# Side-chain requirements of a minibinder against a GntR family transcriptional regulator

A surface on which charged and nonpolar groups lie side by side poses an awkward chemical problem: a binder must cover the hydrocarbon while leaving each charge a partner or access to water. The target here, a GntR family transcriptional regulator, presents such a site, with proline, phenylalanine and leucine set among acidic and basic residues. All structures and binding effects described below are computed, and none is measured.

Target sequence: MNAHSPIFVQIAEQIENDILSGVLAEETQVPSTNDYAVSHRINPATVGKGMRLLAEEEYIYKRRGVGMFVSPGAKARIAAGRRETFAHRFVGPLVAEATKLGIAPDEVRQMVADAAAHPADDGVSLTAGRTRAEYSHTEISRPPRLQIT

Starting minibinder, 70 residues: SREERIRRLKIRLHALYMQLFANEAEAAWAINGSPSDEGIDRVLAAARPIKRRIKRRIRQTEARIAELSQ

The binder meets the target with two helices and their connecting loop. Helix 1 runs from target H88 and R89 toward P6, F8 and K49, while helix 2 forms salt bridges with target R52, E56 and E57. Each variant is made from, and compared with, the best design so far, called the parent.

## The helices flanking the binder loop

I31L changes a helix 1 isoleucine that rests against target F8 and K49 and hydrogen bonds to K49 through its backbone. The variant is a poorer predicted binder. Leucine keeps F8 and the hydrogen bond, but packs against target L53 instead of K49, and the pose shifts. Binder Y17 moves from target T85 and H88 to A80 and G81, and binder H14 takes over its hydrogen bond to the backbone of target E84. Moving a side-chain branch thus seems to disturb the seating of the whole helix.

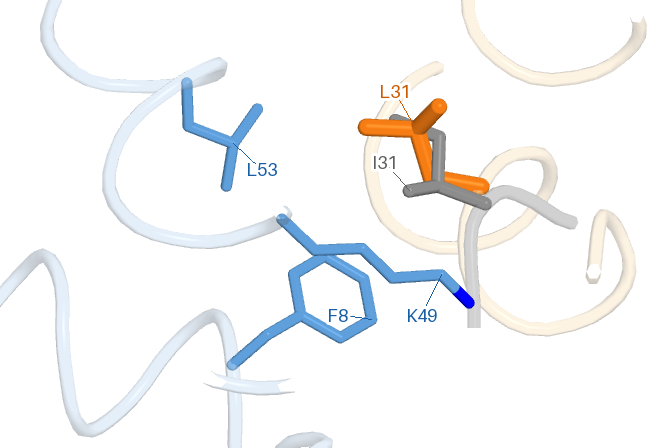
I31L is shown with target F8, K49 and L53, the old side chain in gray, the new in orange and target residues in blue. In every panel, a dashed line is a polar contact in that particular model; some don't hold up in repeat predictions, and the text doesn't count them.

On helix 2, L44R replaces a leucine lying against target E56. The result is a far poorer predicted binder, with no reliable pose. Arginine might pair with E56, but repulsion from nearby target R52 and the cost of burying a charge may outweigh that benefit.

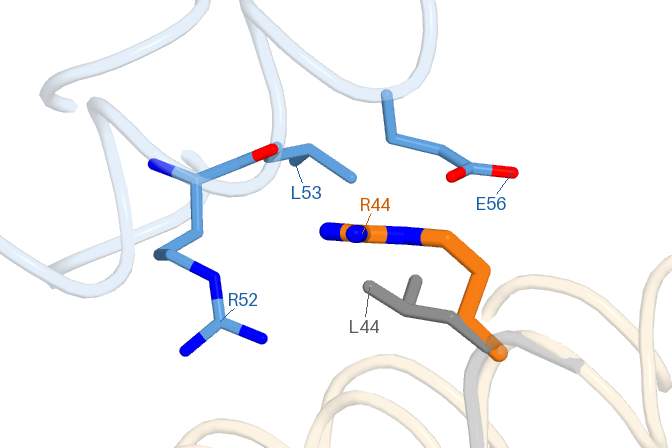
L44R is laid onto the parent's pose beside target R52, L53 and E56.

I31V shortens the isoleucine that touches target F8 and K49 by one carbon. This gives a much poorer predicted binder, whose placement is uncertain. Since valine retains the beta branch, branching alone appears insufficient without isoleucine's reach.

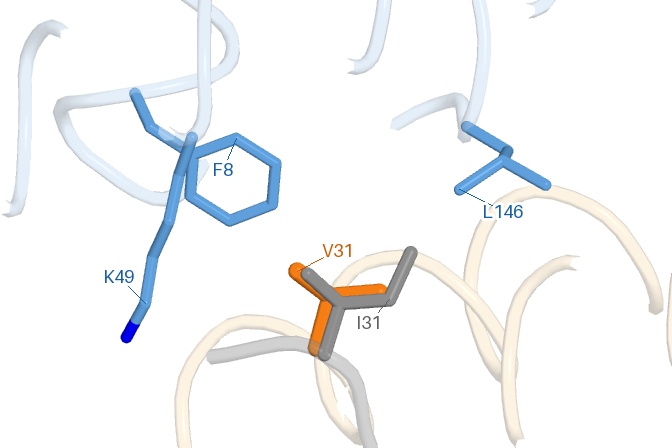
I31V appears with target F8, K49 and L146.

I40Y puts a tyrosine on helix 2 where isoleucine meets target K49 and R52. The variant proves a far poorer predicted binder. No dependable complex emerges, perhaps because a rigid phenol ring cannot fit against the stems of those long side chains.

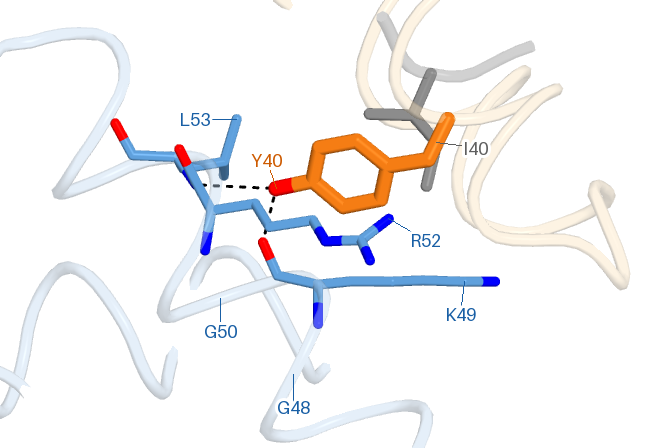
I40Y is drawn among target G48, K49, G50, R52 and L53.

I31W exchanges the isoleucine beside target F8 and K49 for tryptophan. A much poorer predicted binder results, and it cannot be placed with confidence. Together with leucine and valine, this suggests that the position depends on a particular shape as well as nonpolar character.

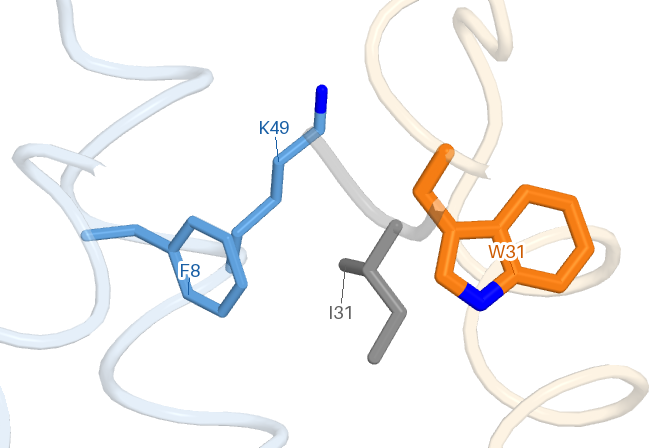
I31W is superimposed on the parent's pose, with target F8 and K49.

N32F alters the neighboring asparagine, which contacts target P6 and F8 and makes a backbone hydrogen bond to K49. It is a far poorer predicted binder than the parent and has no well-defined pose. An aromatic ring can pair well with proline or phenylalanine, but may be too bulky here. The starting design remains the parent.

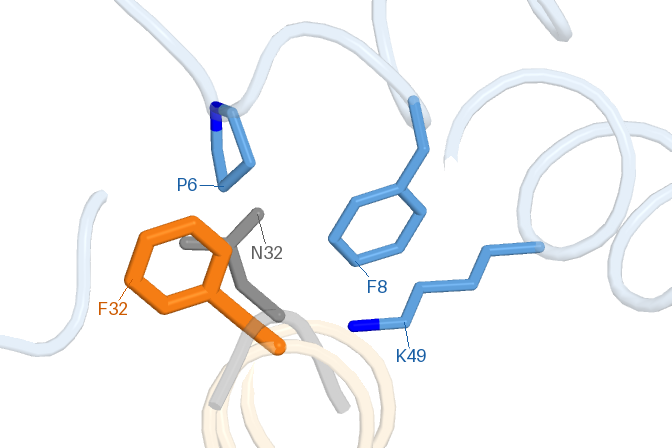
N32F is shown near target P6, F8 and K49.

## The interface rim on helix 1

A25D adds a carboxylate where alanine has no persistent contact with the target. The variant is a better predicted binder and becomes the parent. The pose shifts, and aspartate only grazes target I148, which does not explain the gain. Longer-range attraction to the target's arginines is one possibility.

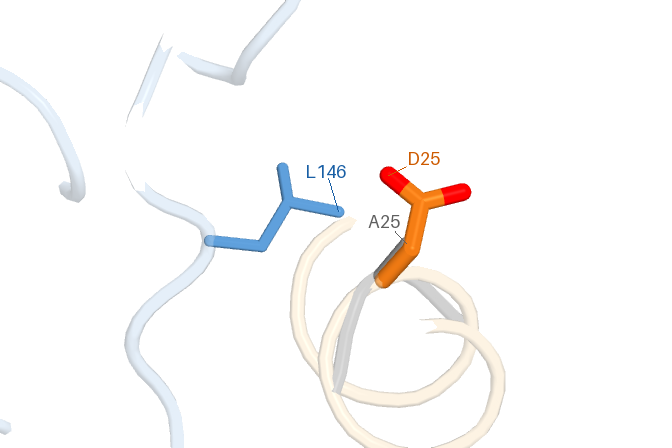
A25D is drawn with target L146.

D25P replaces that aspartate, with its faint contact to target I148, by proline. This makes a poorer predicted binder. The pose is different, and proline finds no lasting partner. Lacking a backbone amide hydrogen, it probably distorts helix 1, besides removing the charge.

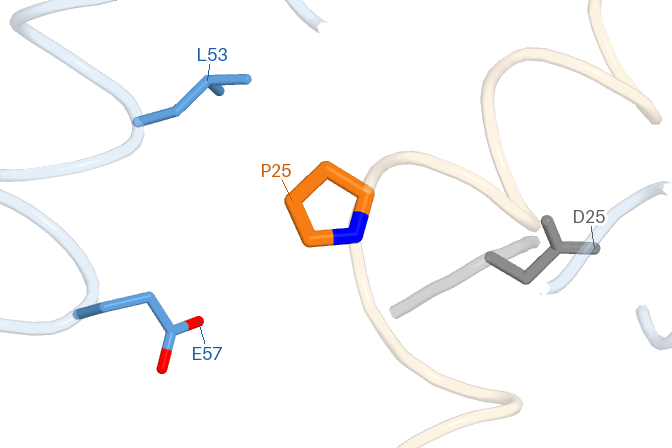
D25P appears with target L53 and E57, the old binder laid onto the new pose.

D25T substitutes threonine for the same aspartate at the edge of target I148. The outcome is a poorer predicted binder. Threonine makes no stable contact, and the salt bridge from binder E24 to target R89 disappears. Loss of the negative charge would account for both replacements, although both residues are also unfavorable in helices. D25 is retained.

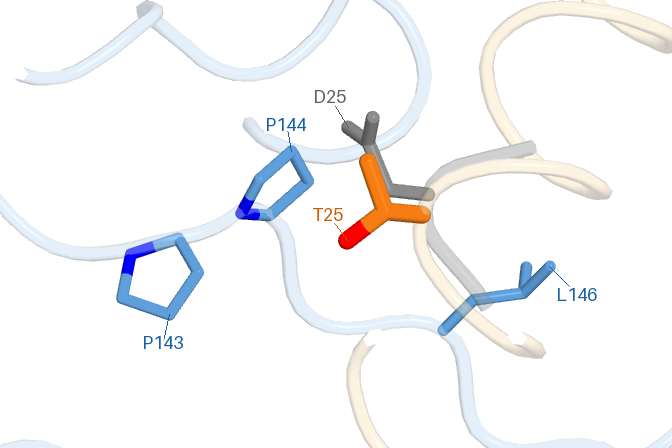
D25T is shown with target P143, P144 and L146.

## The contacts around target K49

N32D turns the amide lying against target P6 and F8 into a carboxylate. The variant is about as good a predicted binder as the parent and is not carried forward. Both contacts persist, as does the backbone hydrogen bond to target K49, suggesting that size matters more here than neutrality.

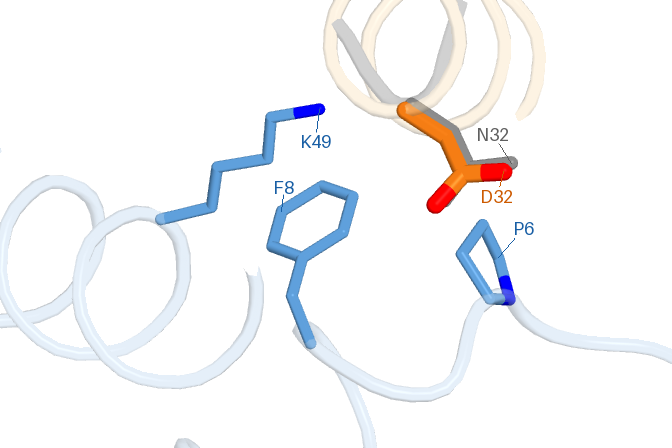
N32D appears beside target P6, F8 and K49.

In the loop, S34N changes a serine whose backbone hydrogen bonds to target K49. As a predicted binder it is essentially unchanged, so serine stays. The bond survives a shift in pose, presumably because it does not involve the side chain.

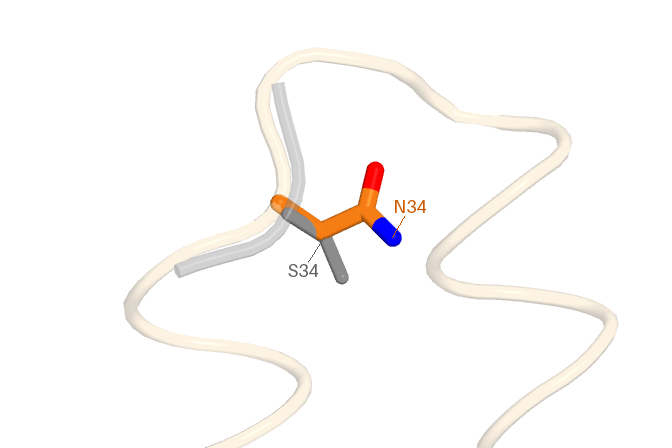
S34N is shown with no target residue close enough to be drawn.

I31K introduces lysine in place of the isoleucine against target F8 and K49. It yields a far poorer predicted binder with no trustworthy pose. Lysine lacks isoleucine's compact shape, and its positive charge is probably unwelcome beside K49.

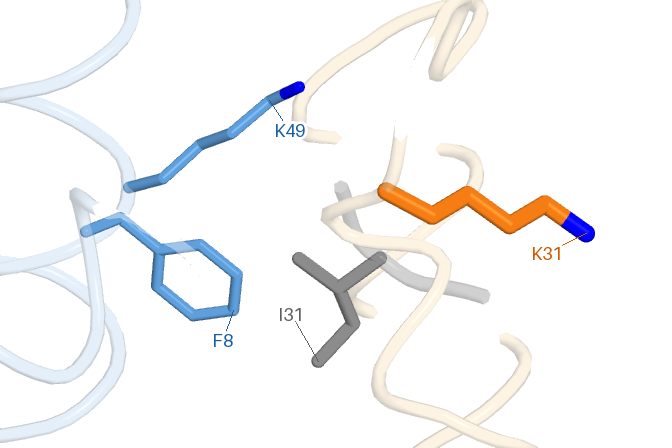
I31K is laid onto the parent's pose next to target F8 and K49.

## Helix 1 opposite target H88

L13E places glutamate where leucine only brushes target H88. The edit produces a better predicted binder and joins A25D in the parent. Glutamate touches H88 just as lightly, but binder M18 now packs against that histidine. The benefit may come from this indirect adjustment, or from putting a polar group at a position the target scarcely covers.

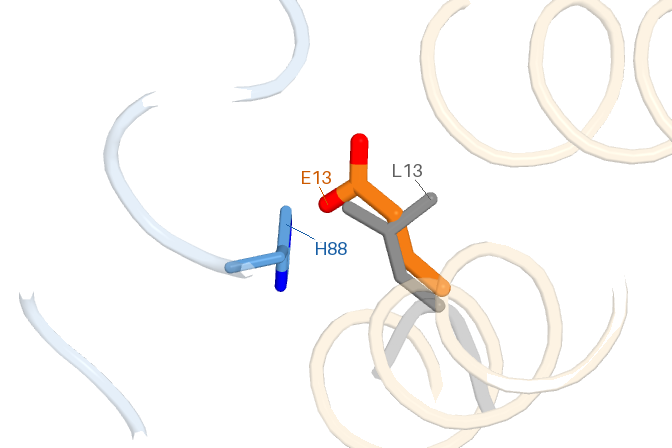
L13E is drawn with target H88.

## The faces toward target R52 to E57, P6 and F8

L44F gives helix 2 a phenylalanine in place of the leucine touching target E56. This variant is a better predicted binder and takes over as parent. The ring keeps E56 and also reaches target R52 and L53, probably covering the leucine and the hydrocarbon portions of the charged residues. The contrast with L44R suggests that a larger side chain suits this position if it is nonpolar.

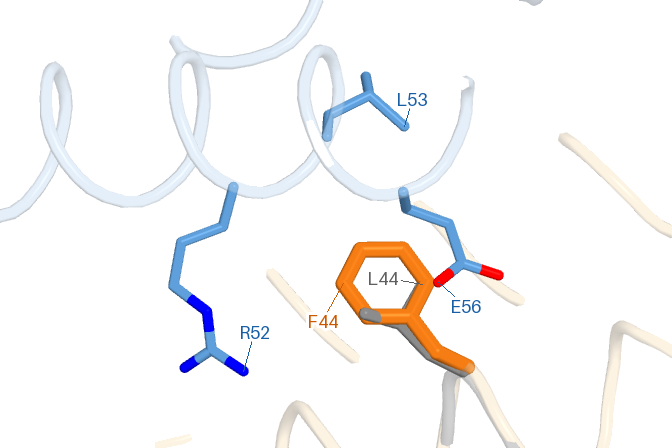
L44F is shown against target R52, L53 and E56.

N32F, applied to this parent, again replaces the asparagine that touches target P6 and F8 and bonds to K49 through its backbone. The variant is a poorer predicted binder, though the setback is smaller than before. Phenylalanine keeps P6 and the hydrogen bond but loses F8, consistent with a ring that fits less well than a small side chain. The intervening edits may help preserve the pose.

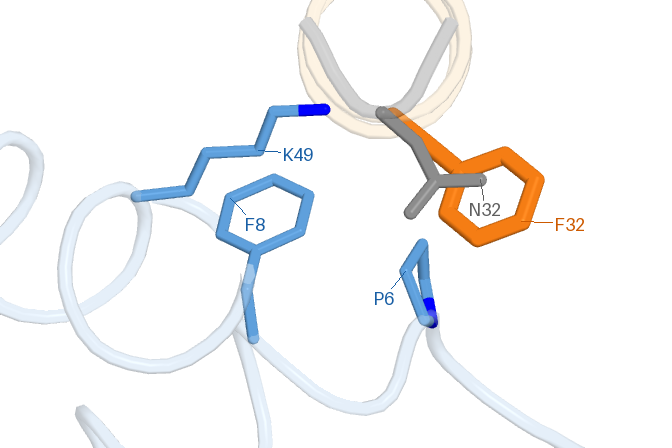
N32F is drawn alongside target P6, F8 and K49.

K51V replaces the helix 2 lysine that forms a salt bridge with target E57. A poorer predicted binder results, and lysine is kept. Valine contacts target I148 instead, which apparently does not repay the lost charge pair. Its lower helix propensity may also contribute.

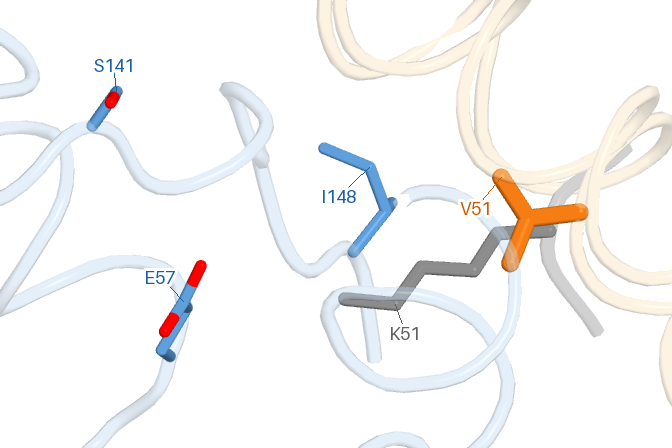
K51V appears with target E57, S141 and I148.

## The interface as a whole

The best design carries L13E+A25D+L44F. It is a far better predicted binder than the starting design, and its interface is modelled with confidence.

Final sequence: SREERIRRLKIREHALYMQLFANEDEAAWAINGSPSDEGIDRVFAAARPIKRRIKRRIRQTEARIAELSQ

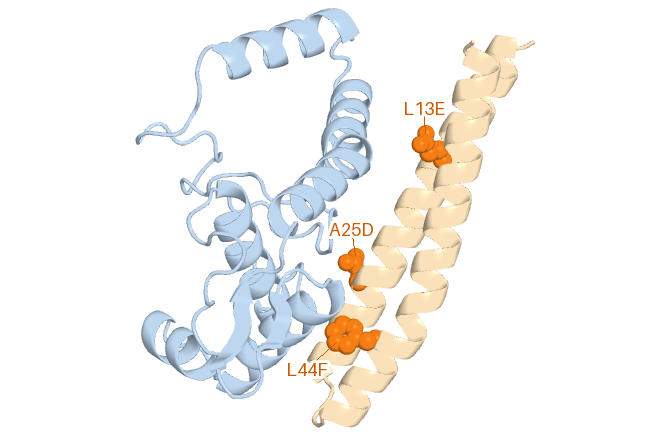
The final complex shows the target in pale blue and the binder in pale orange, with side chains that differ from the start as orange spheres.

The predictions favor closely fitted nonpolar side chains on either side of the binder loop: isoleucine at 31 against target F8 and K49, isoleucine at 40 against K49 and R52, and phenylalanine at 44 across R52, L53 and E56. Binder position 32 suits a small polar residue, asparagine or aspartate, while 34 acts through its backbone and accepts serine or asparagine. At the rim, E13 and D25 are favored despite little direct contact.

Charge pairs accompany this packing, joining binder E24 to target R89, D37 and D41 to R52, R48 to E56, and K51 to E57. Of these, only K51 is edited directly, and lysine is preferred to valine. Binder H14, Y17 and F21 cover the region around target H88, and binder A28 and W29 cover target P6, although their individual contributions are untested.

The predictions argue against reshaping I31, even conservatively, and against positive charge at 31 or 44, bulky rings at 32 or 40, and proline or threonine in place of D25. Among the positions where an aromatic ring is tried, they favor it only at 44.